# Nanobody mutations against a Burkholderia D-fructose-6-phosphate amidotransferase

## The starting design

The starting design was a 116-residue nanobody (VHH), modelled across a helix and the neighbouring strands and loops of D-fructose-6-phosphate amidotransferase from Burkholderia. All structures and effects on binding are computed, so they are plausible estimates rather than measurements.

Target sequence: MTAYIVFDIDVHDARGYEEYREIGAPTVAEFGGRFLVRGGEAATLEGAWSPRRVVVLEFDSIERAQAWYESDGYRRAREIRERTARTIGIIVQGAAPATTVGERG

Starting binder sequence: QVQLVESGGGLVQPGGRLRLSCAASGFSSSVSELQWYRQSPGTERELVAAIYGDGTITDYGDSVKGRFTISRDNAKTTVYLEMNSLKPEDTATYYCSAWDMIKRYWGRGTQVTVSS

Predicted structure:
């Protein structure tokens, strides 16, 4: 079942952050991931959250998302991101799309 | 097809100003984030300015901070680099760059030459 990683990223060193993106972006595809949101405009509907740069990644499963996040390739990139941006992130289990109720085996 | 097209380069005297534009087309969604880089012969390409998210995150290379400003239009198809107080050291080919999914795209570049 699909899983999502959601990041909210406050970039404070663009030079280093772009190096992170160059090293890290290919690793997403290597684990079958894809970008659904890449810094698109975000508006607060309610609550005290003021997102800065929102990224949403989709993976085939939580296990694939976790394997990507902990991979040697991404861990090297992650170290750069941690020095160049402040990030909040989660992995979240996806629900089946509108077909969850209708798909019975 | 994905395209980035720079314009606005030229020859100026020291202390002059230029405004570069980068027009984006063919991307899978509106291009809201963009980076300007520059490169002189024999040097590595260096980041000049970047704009992220809803445009409230901007950052600049140390050598241009305070002199250059990155901005974008409301349609989010064109990003600008306002260059003031130009110096001979700013002479370079200027490239805009943006990502679509995991792939980075580059424009062909526009030449800026600062000389007396």
């Amino acid at each position: 079942m699909t899983a999502y990683i959601v990041f909210d990223i406050d970039v404070h060193d663009a030079r280093g952050y772009e190096e992170y993106r160059e090293i890290g972006a290919p690793t997403v595809a290597e684990f079958g991931g894809r970008f659904l949101v890449r810094g698109g405009e975000a508006a607060t509907l309610e609550g005290a959250w003021s997102p800065r740069r929102v990224v949403v990644l989709e993976f085939d499963s939580i296990e694939r998302a976790q394997a990507w996040y902990e991979s040697d390739g991404y861990r090297r990139a992650r170290e750069i991101r941690e020095r160049t941006a402040r990030t909040i992130g989660i992995i979240v289990q996806g629900a089946a799309p509108a077909t969850t109720v209708g798909e019975r085996g | 097809q994905v395209q980035l097209v720079e314009s606005g380069g030229g020859l100026v005297q020291p202390g002059g100003r230029l405004r570069l534009s980068c027009a984006a087309s063919g991307f899978s969604s509106s291009v809201s984030e963009l980076q300007w880089y520059r490169q002189s012969p024999g040097t590595e390409r260096e980041l000049v300015a970047a704009i992220y998210g809803d445009g409230t995150i901007t950052d600049y290379g140390d050598s241009v901070k305070g002199r250059f400003t990155i901005s974008r239009d409301n349609a989010k198809t064109t990003v600008y680099l306002e260059m003031n107080s130009l110096k001979p050291e700013d002479t370079a080919t200027y490239y805009c760059s943006a990502w679509d999914m995991i792939k980075r795209y580059w424009g062909r570049g526009t030449q800026v030459t600062v000389s007396s």

Numbering is sequential along each chain and follows no antibody scheme. In CDR1, E33 formed salt bridges with target R21 and R53. In CDR2, Y52 lay between the target's helix and strands, with I57 and D59 bound nearby. CDR3 covered the helix with W99 and I102, while its R104 paired with target E18 and E22.

Mutations and unlabelled residues belong to the binder. Each variant was built on and compared with the reference, the best design up to that point.

## S28A, S32D and E33L

This variant's affinity was estimated to be far below that of the reference, and it had no reliable pose. In CDR1, S28 had made no lasting contact, while S32 had hydrogen-bonded to the backbone of target G39. Leucine cannot reproduce the salt bridges from E33 to target R21 and R53, a plausible cause of the loss.

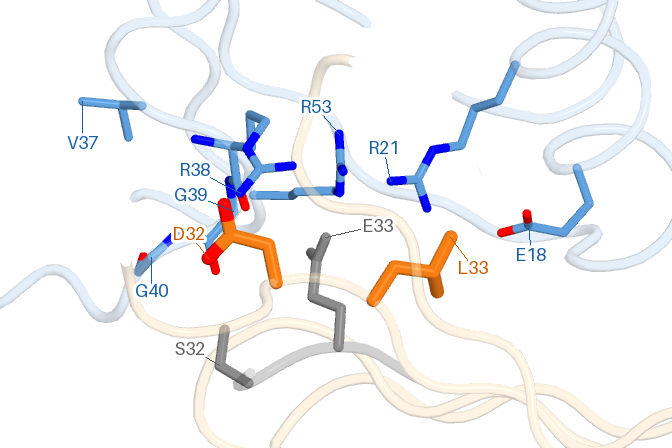
E33L and S32D overlaid on the reference pose near target R21, G39 and R53, with old side chains gray, new ones orange and target residues blue. Here and below, any dashes link polar atoms that lie close in one sampled model; the text goes by what most predictions agree on, which may be fewer bonds.

## Y52G and I57L

The Y52G and I57L changes were predicted to hurt binding severely, leaving the pose uncertain. Y52 had packed against target V11, A14, Y17, E18 and R53 and hydrogen-bonded to E18. Glycine would leave that space empty, while leucine might alter the contact of I57 with target R52.

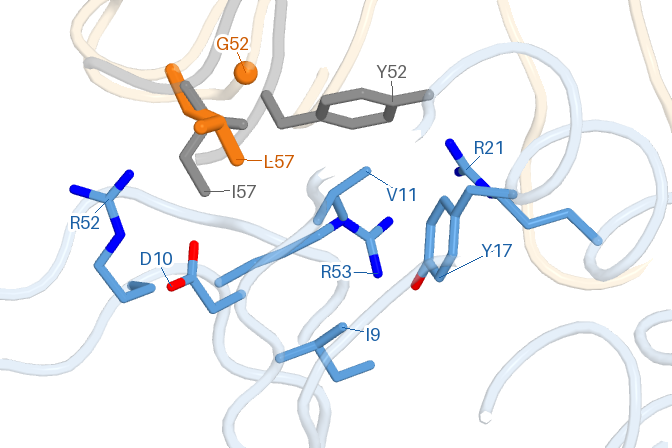
Y52G and I57L overlaid on the reference pose near target V11, Y17, R52 and R53.

## D100E and R104L

With D100E and R104L, the binder's modelled hold loosened greatly, and no dependable pose emerged. In CDR3, D100 had only grazed target R38, whereas R104 had formed salt bridges with target E18 and E22. Removing the positive charge beside these glutamates was the likelier problem.

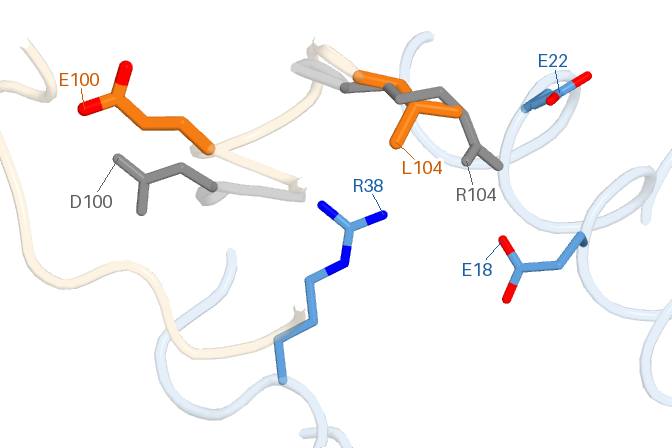
R104L and D100E with target E18, E22 and R38.

## Y52L and D59Y

The estimated affinity of this variant fell far short of the reference, with no convincing placement. Leucine lacks the ring and hydroxyl with which Y52 had met the target helix. D59 had sat close to the like-charged target D13, but had also hydrogen-bonded to the backbone of target A14, where tyrosine may fit poorly.

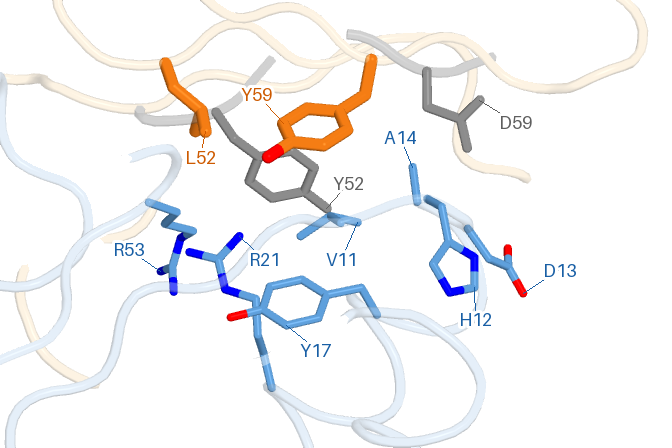
Y52L and D59Y with target V11, D13, A14 and Y17.

## Y52N and D59V

These CDR2 changes were computed to weaken binding sharply and left the pose unresolved. Asparagine is polar but probably too small to replace the packing of Y52. Valine removed the charge near target D13, along with any side-chain hydrogen bond to target A14.

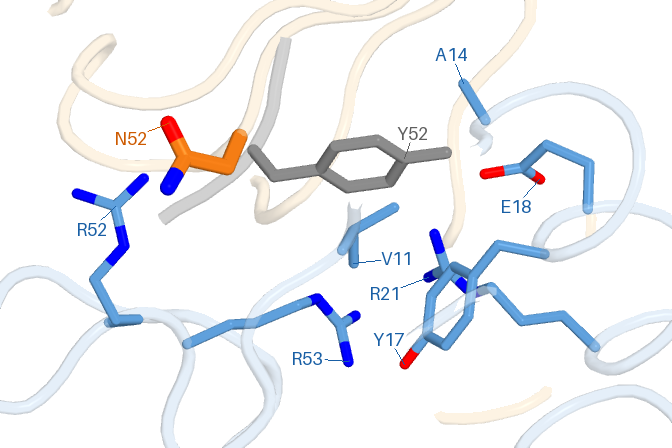
Y52N overlaid on the reference pose near target V11, A14, Y17 and E18.

## W99Q and D100S

With W99Q and D100S, the predicted hold became much looser, and the binder could not be placed reliably. W99 had hydrogen-bonded to target E18 and covered R21, E22 and A25 on the same helix. Glutamine can donate a hydrogen bond but lacks the broad ring, which probably mattered more than the faint contact of D100.

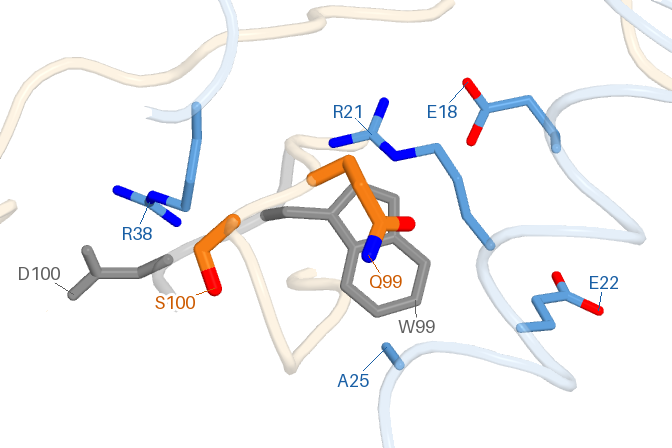
W99Q and D100S overlaid on the reference pose near target E18, R21, E22, A25 and R38.

## E33A and I57G

This variant was estimated to have much lower affinity than the reference and had no settled pose. Alanine removed the acid facing target R21 and R53, and glycine removed the side chain resting on target R52. Either loss could have contributed.

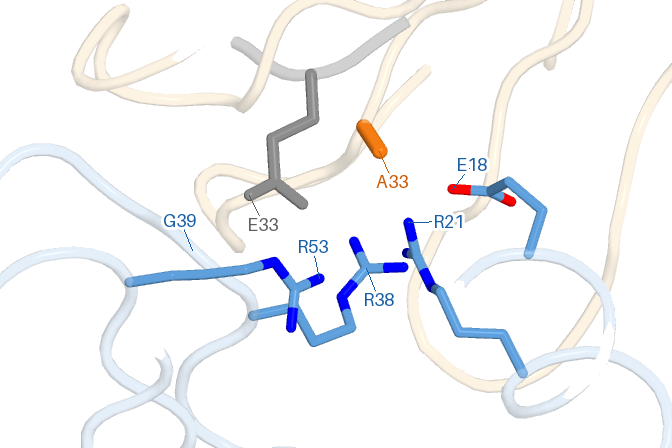
E33A overlaid on the reference pose near target R21, G39 and R53.

## S29A and M101S

The S29A and M101S changes were predicted to help binding, and this variant became the reference. Position 29 in CDR1 made no persistent contact before or after. In CDR3, the backbone of M101 had hydrogen-bonded to target R38, whereas S101 only brushed target F35 and R38. These contacts did not explain the gain, and neither mutation was tested alone.

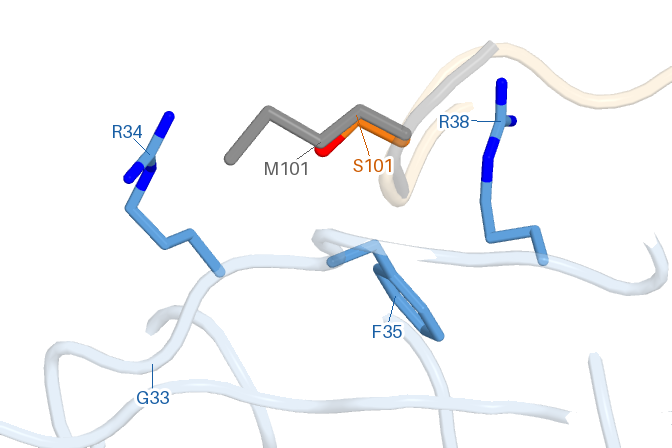
M101S with target F35 and R38.

## I57L and I102L

With I57L and I102L, the computed hold slackened markedly, and the pose became uncertain. In the new reference, I57 packed against target V11 and R52, and I102 against target A25, A29 and F35. Leucine is similarly hydrophobic but branches farther from the backbone, suggesting that shape mattered at one or both sites.

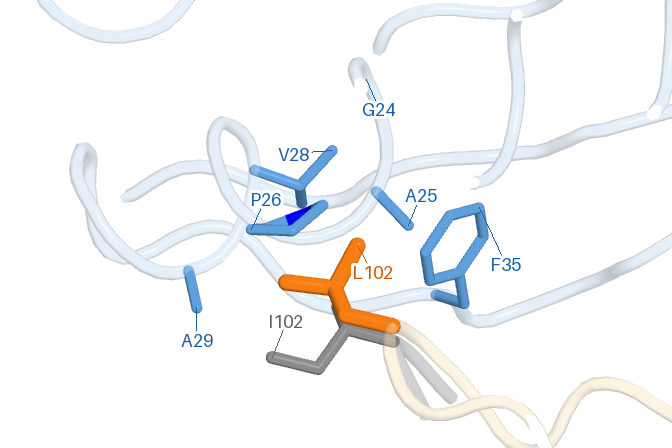
I102L overlaid on the reference pose near target A25, A29 and F35.

## E33A, Y52F and G53S

Affinity was estimated to be far lower for this variant than for the reference, with no trustworthy pose. Phenylalanine kept the ring of Y52 but not the hydroxyl suited to target E18. Serine added bulk where G53 had skimmed target G39, R52 and R53. Because the salt bridges of E33 were also removed, the hydroxyl's own value remained unknown.

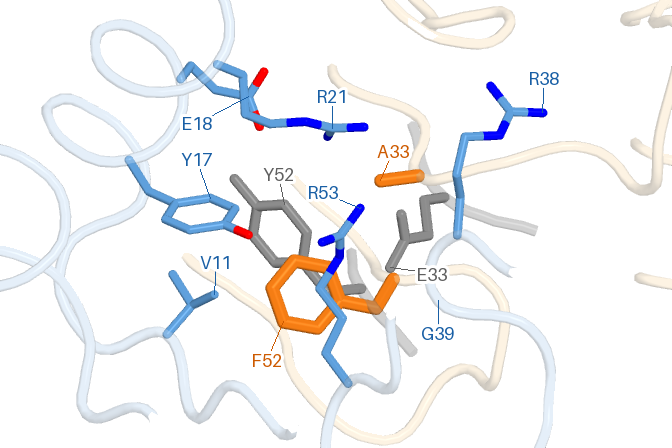
Y52F and E33A overlaid on the reference pose near target E18, R21 and R53.

## E33A and I57S

This pair of changes was predicted to damage binding heavily and yielded no reliable pose. Target R21 and R53 again lost their acidic partner. Serine is also smaller and more polar than I57, and presumably a poor match for target V11.

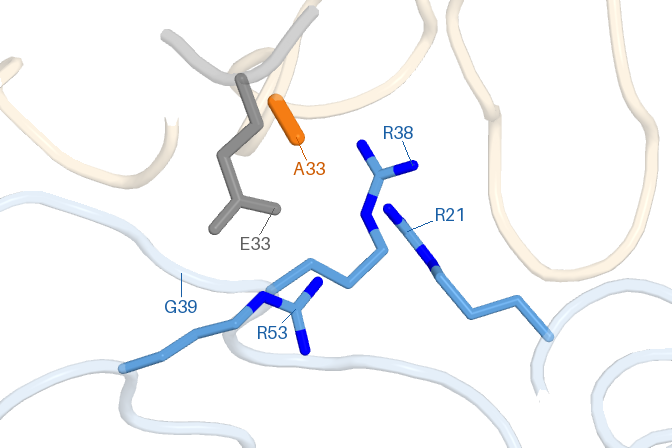
E33A overlaid on the reference pose near target R21 and R53.

## E33M, D54E and S101V

With these mutations, the modelled hold weakened greatly, and the binder's placement was unclear. D54 had only grazed target E41 and R52, as had S101 target F35 and R38. Methionine has roughly the reach of E33 but no charge, so the missing salt bridges offered the simplest explanation.

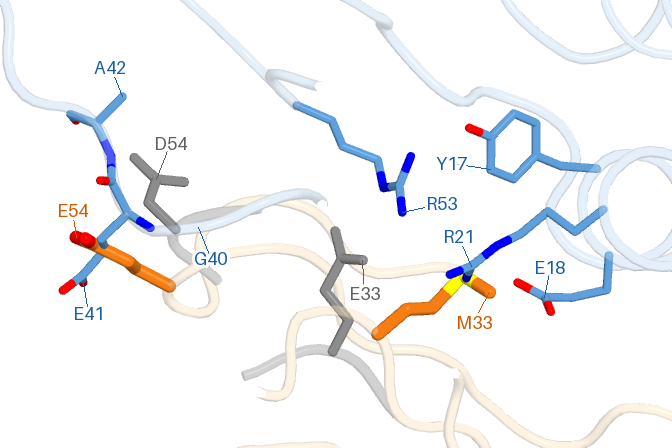
E33M and D54E overlaid on the reference pose near target R21, E41 and R53.

## E33A and W99I

This variant's estimated affinity was far beneath that of the reference, and its pose was undetermined. E33 and W99 had both contacted target R21, one through charge and the other through packing. Alanine and isoleucine probably left that arginine poorly matched, and isoleucine has no side-chain donor for target E18.

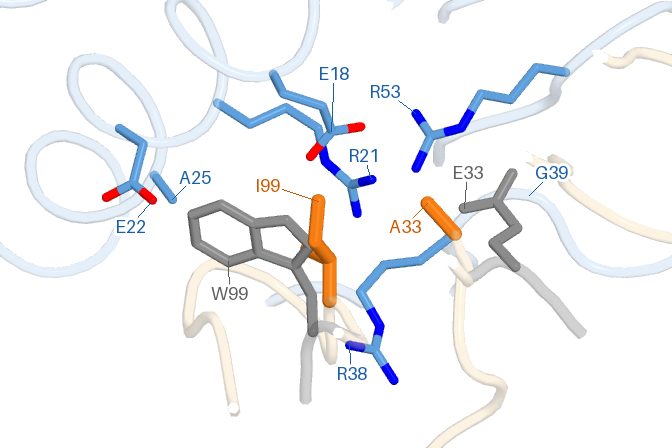
W99I and E33A overlaid on the reference pose near target E18, R21, E22 and R53.

## S32Y, D54Y and R104K

These changes were predicted to strengthen binding, and the variant became the reference, retaining S29A and M101S. S32 and D54 had made only glancing contacts in the previous reference. Y32 now packed against target G40, while Y54 covered target G40, E41 and A42 and hydrogen-bonded to the A42 backbone. Glycine leaves this loop's backbone exposed, which may suit flat rings, and D54Y also removed an acid near target E41.

K104 kept the salt bridges to target E18 and E22. Elsewhere, T56 gained packing and a hydrogen bond with target R52, and I57 reached target D10, while E33 no longer packed against target G39, nor I102 against target F35. The gain could not be assigned to any one mutation.

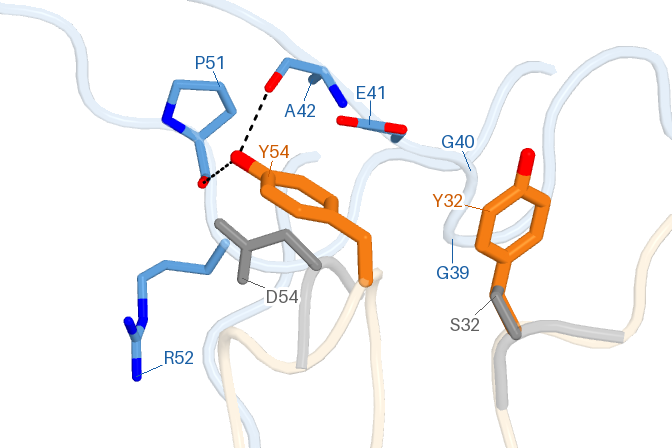
D54Y and S32Y with target G40, E41 and A42.

## E33G, D59I and D100T

With E33G, D59I and D100T, the expected hold loosened drastically, and no credible pose remained. Glycine removed the salt bridges to target R21 and R53, and isoleucine cannot offer a side-chain hydrogen bond to target A14. Both probably outweighed the light contact of D100 with target R38.

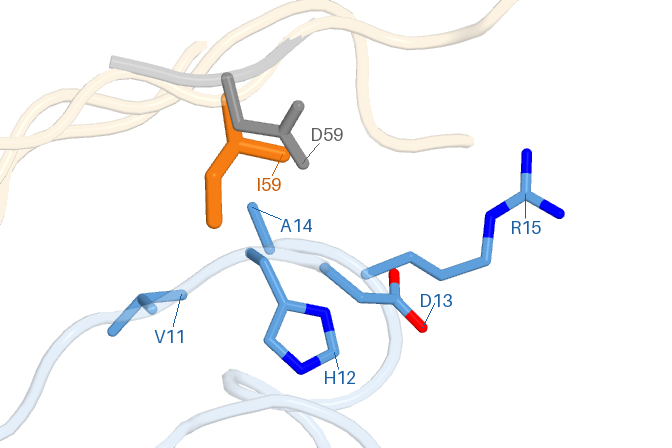
D59I overlaid on the reference pose near target D13 and A14.

## E33W and K104R

The affinity of this variant was estimated to be much lower than the reference's, with an unreliable pose. Arginine at 104 had paired with target E18 and E22 in earlier designs. Suspicion therefore fell mainly on tryptophan, which is bulky and offers target R21 and R53 no countercharge.

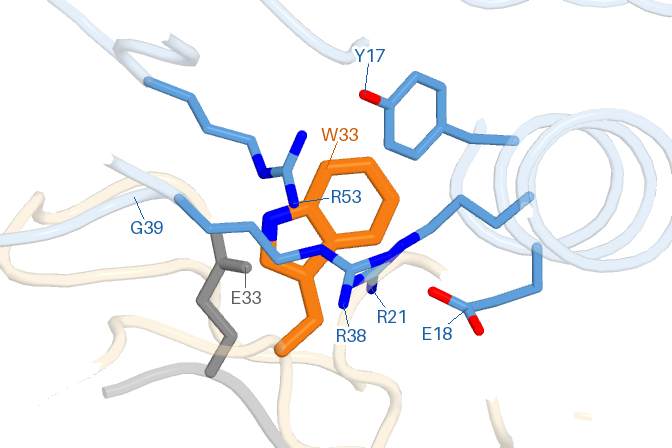
E33W overlaid on the reference pose near target R21 and R53.

## Y54Q, I102Y and K104Y

These changes were computed to impair binding severely and left no well-defined pose. Glutamine removed the ring lying over target G40, E41 and A42. In CDR3, tyrosine may have crowded target A25 and A29 at position 102, and it removed the charge facing target E18 and E22 at position 104.

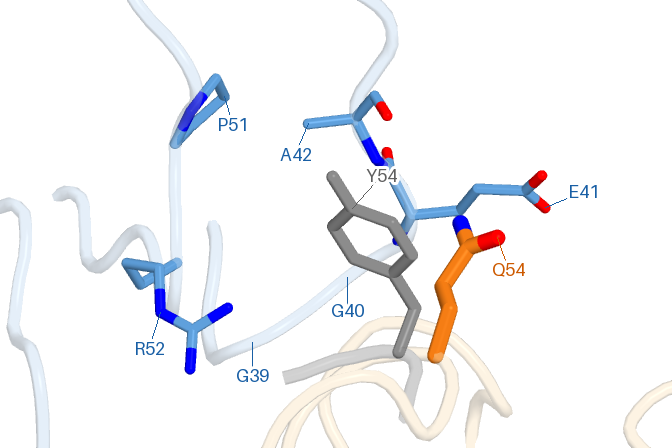
Y54Q overlaid on the reference pose near target G40, E41 and A42.

## G53L and K104N

With G53L and K104N, the predicted hold was far weaker, and the pose was in doubt. Leucine may not fit where G53 passed close to target G39, R52 and R53. Asparagine is short and neutral, so it cannot replace the salt bridges from K104 to target E18 and E22.

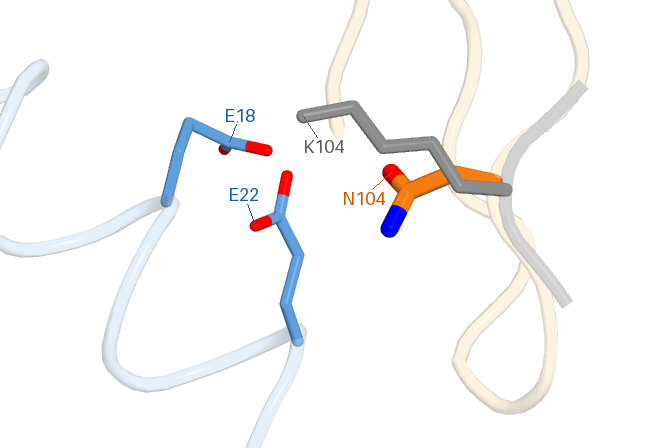
K104N overlaid on the reference pose near target E18 and E22.

## E33Y and W99E

This variant was estimated to bind far more weakly than the reference and could not be positioned with confidence. Tyrosine removed the acid paired with target R21 and R53. Glutamate replaced the ring that had covered target R21, E22, A25 and R38, and may have been repelled by target E18 and E22.

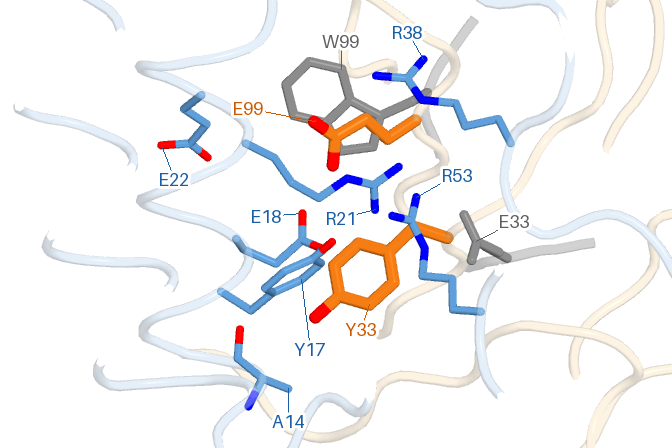
W99E and E33Y overlaid on the reference pose near target E18, R21, E22 and R53.

## The final design

The best design carried S29A, S32Y, D54Y, M101S and R104K. It was predicted to bind far better than the starting design, and its interface was modelled with confidence.

Final binder sequence: QVQLVESGGGLVQPGGRLRLSCAASGFSASVYELQWYRQSPGTERELVAAIYGYGTITDYGDSVKGRFTISRDNAKTTVYLEMNSLKPEDTATYYCSAWDSIKKYWGRGTQVTVSS

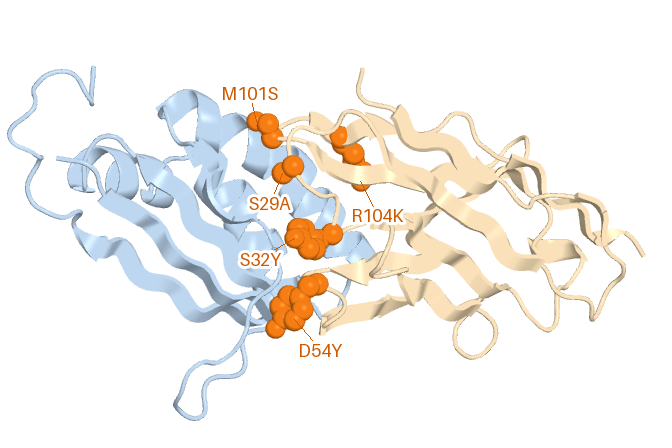
The final complex, with the target pale blue, the binder pale orange and side chains that differ from the start as orange spheres.

## What the predictions favor against this target

Every variant combined mutations, so preferences at single positions are inferences. The predictions favored matched charges: glutamate at binder position 33 for target R21 and R53, and lysine or arginine at 104 for target E18 and E22. They also favored Y52 and W99, aromatic residues that packed against the helix and hydrogen-bonded to target E18.

Around this core, the preferred design had tyrosines at 32 and 54 over the target's G40 to A42 loop, and a small serine at 101 whose backbone hydrogen-bonded to target R38. It kept isoleucine at 57 against target D10, V11 and R52, and at 102 against target A25 and A29. D59 remained bonded to the backbone of target A14 despite the nearby acid.

The predictions argued against neutralising 33 or 104, replacing the rings at 52 or 99, or enlarging G53. Even swapping both isoleucines for leucine fared poorly. The gains came from variants that preserved the charge pairs and central rings while changing positions at the edge of the interface.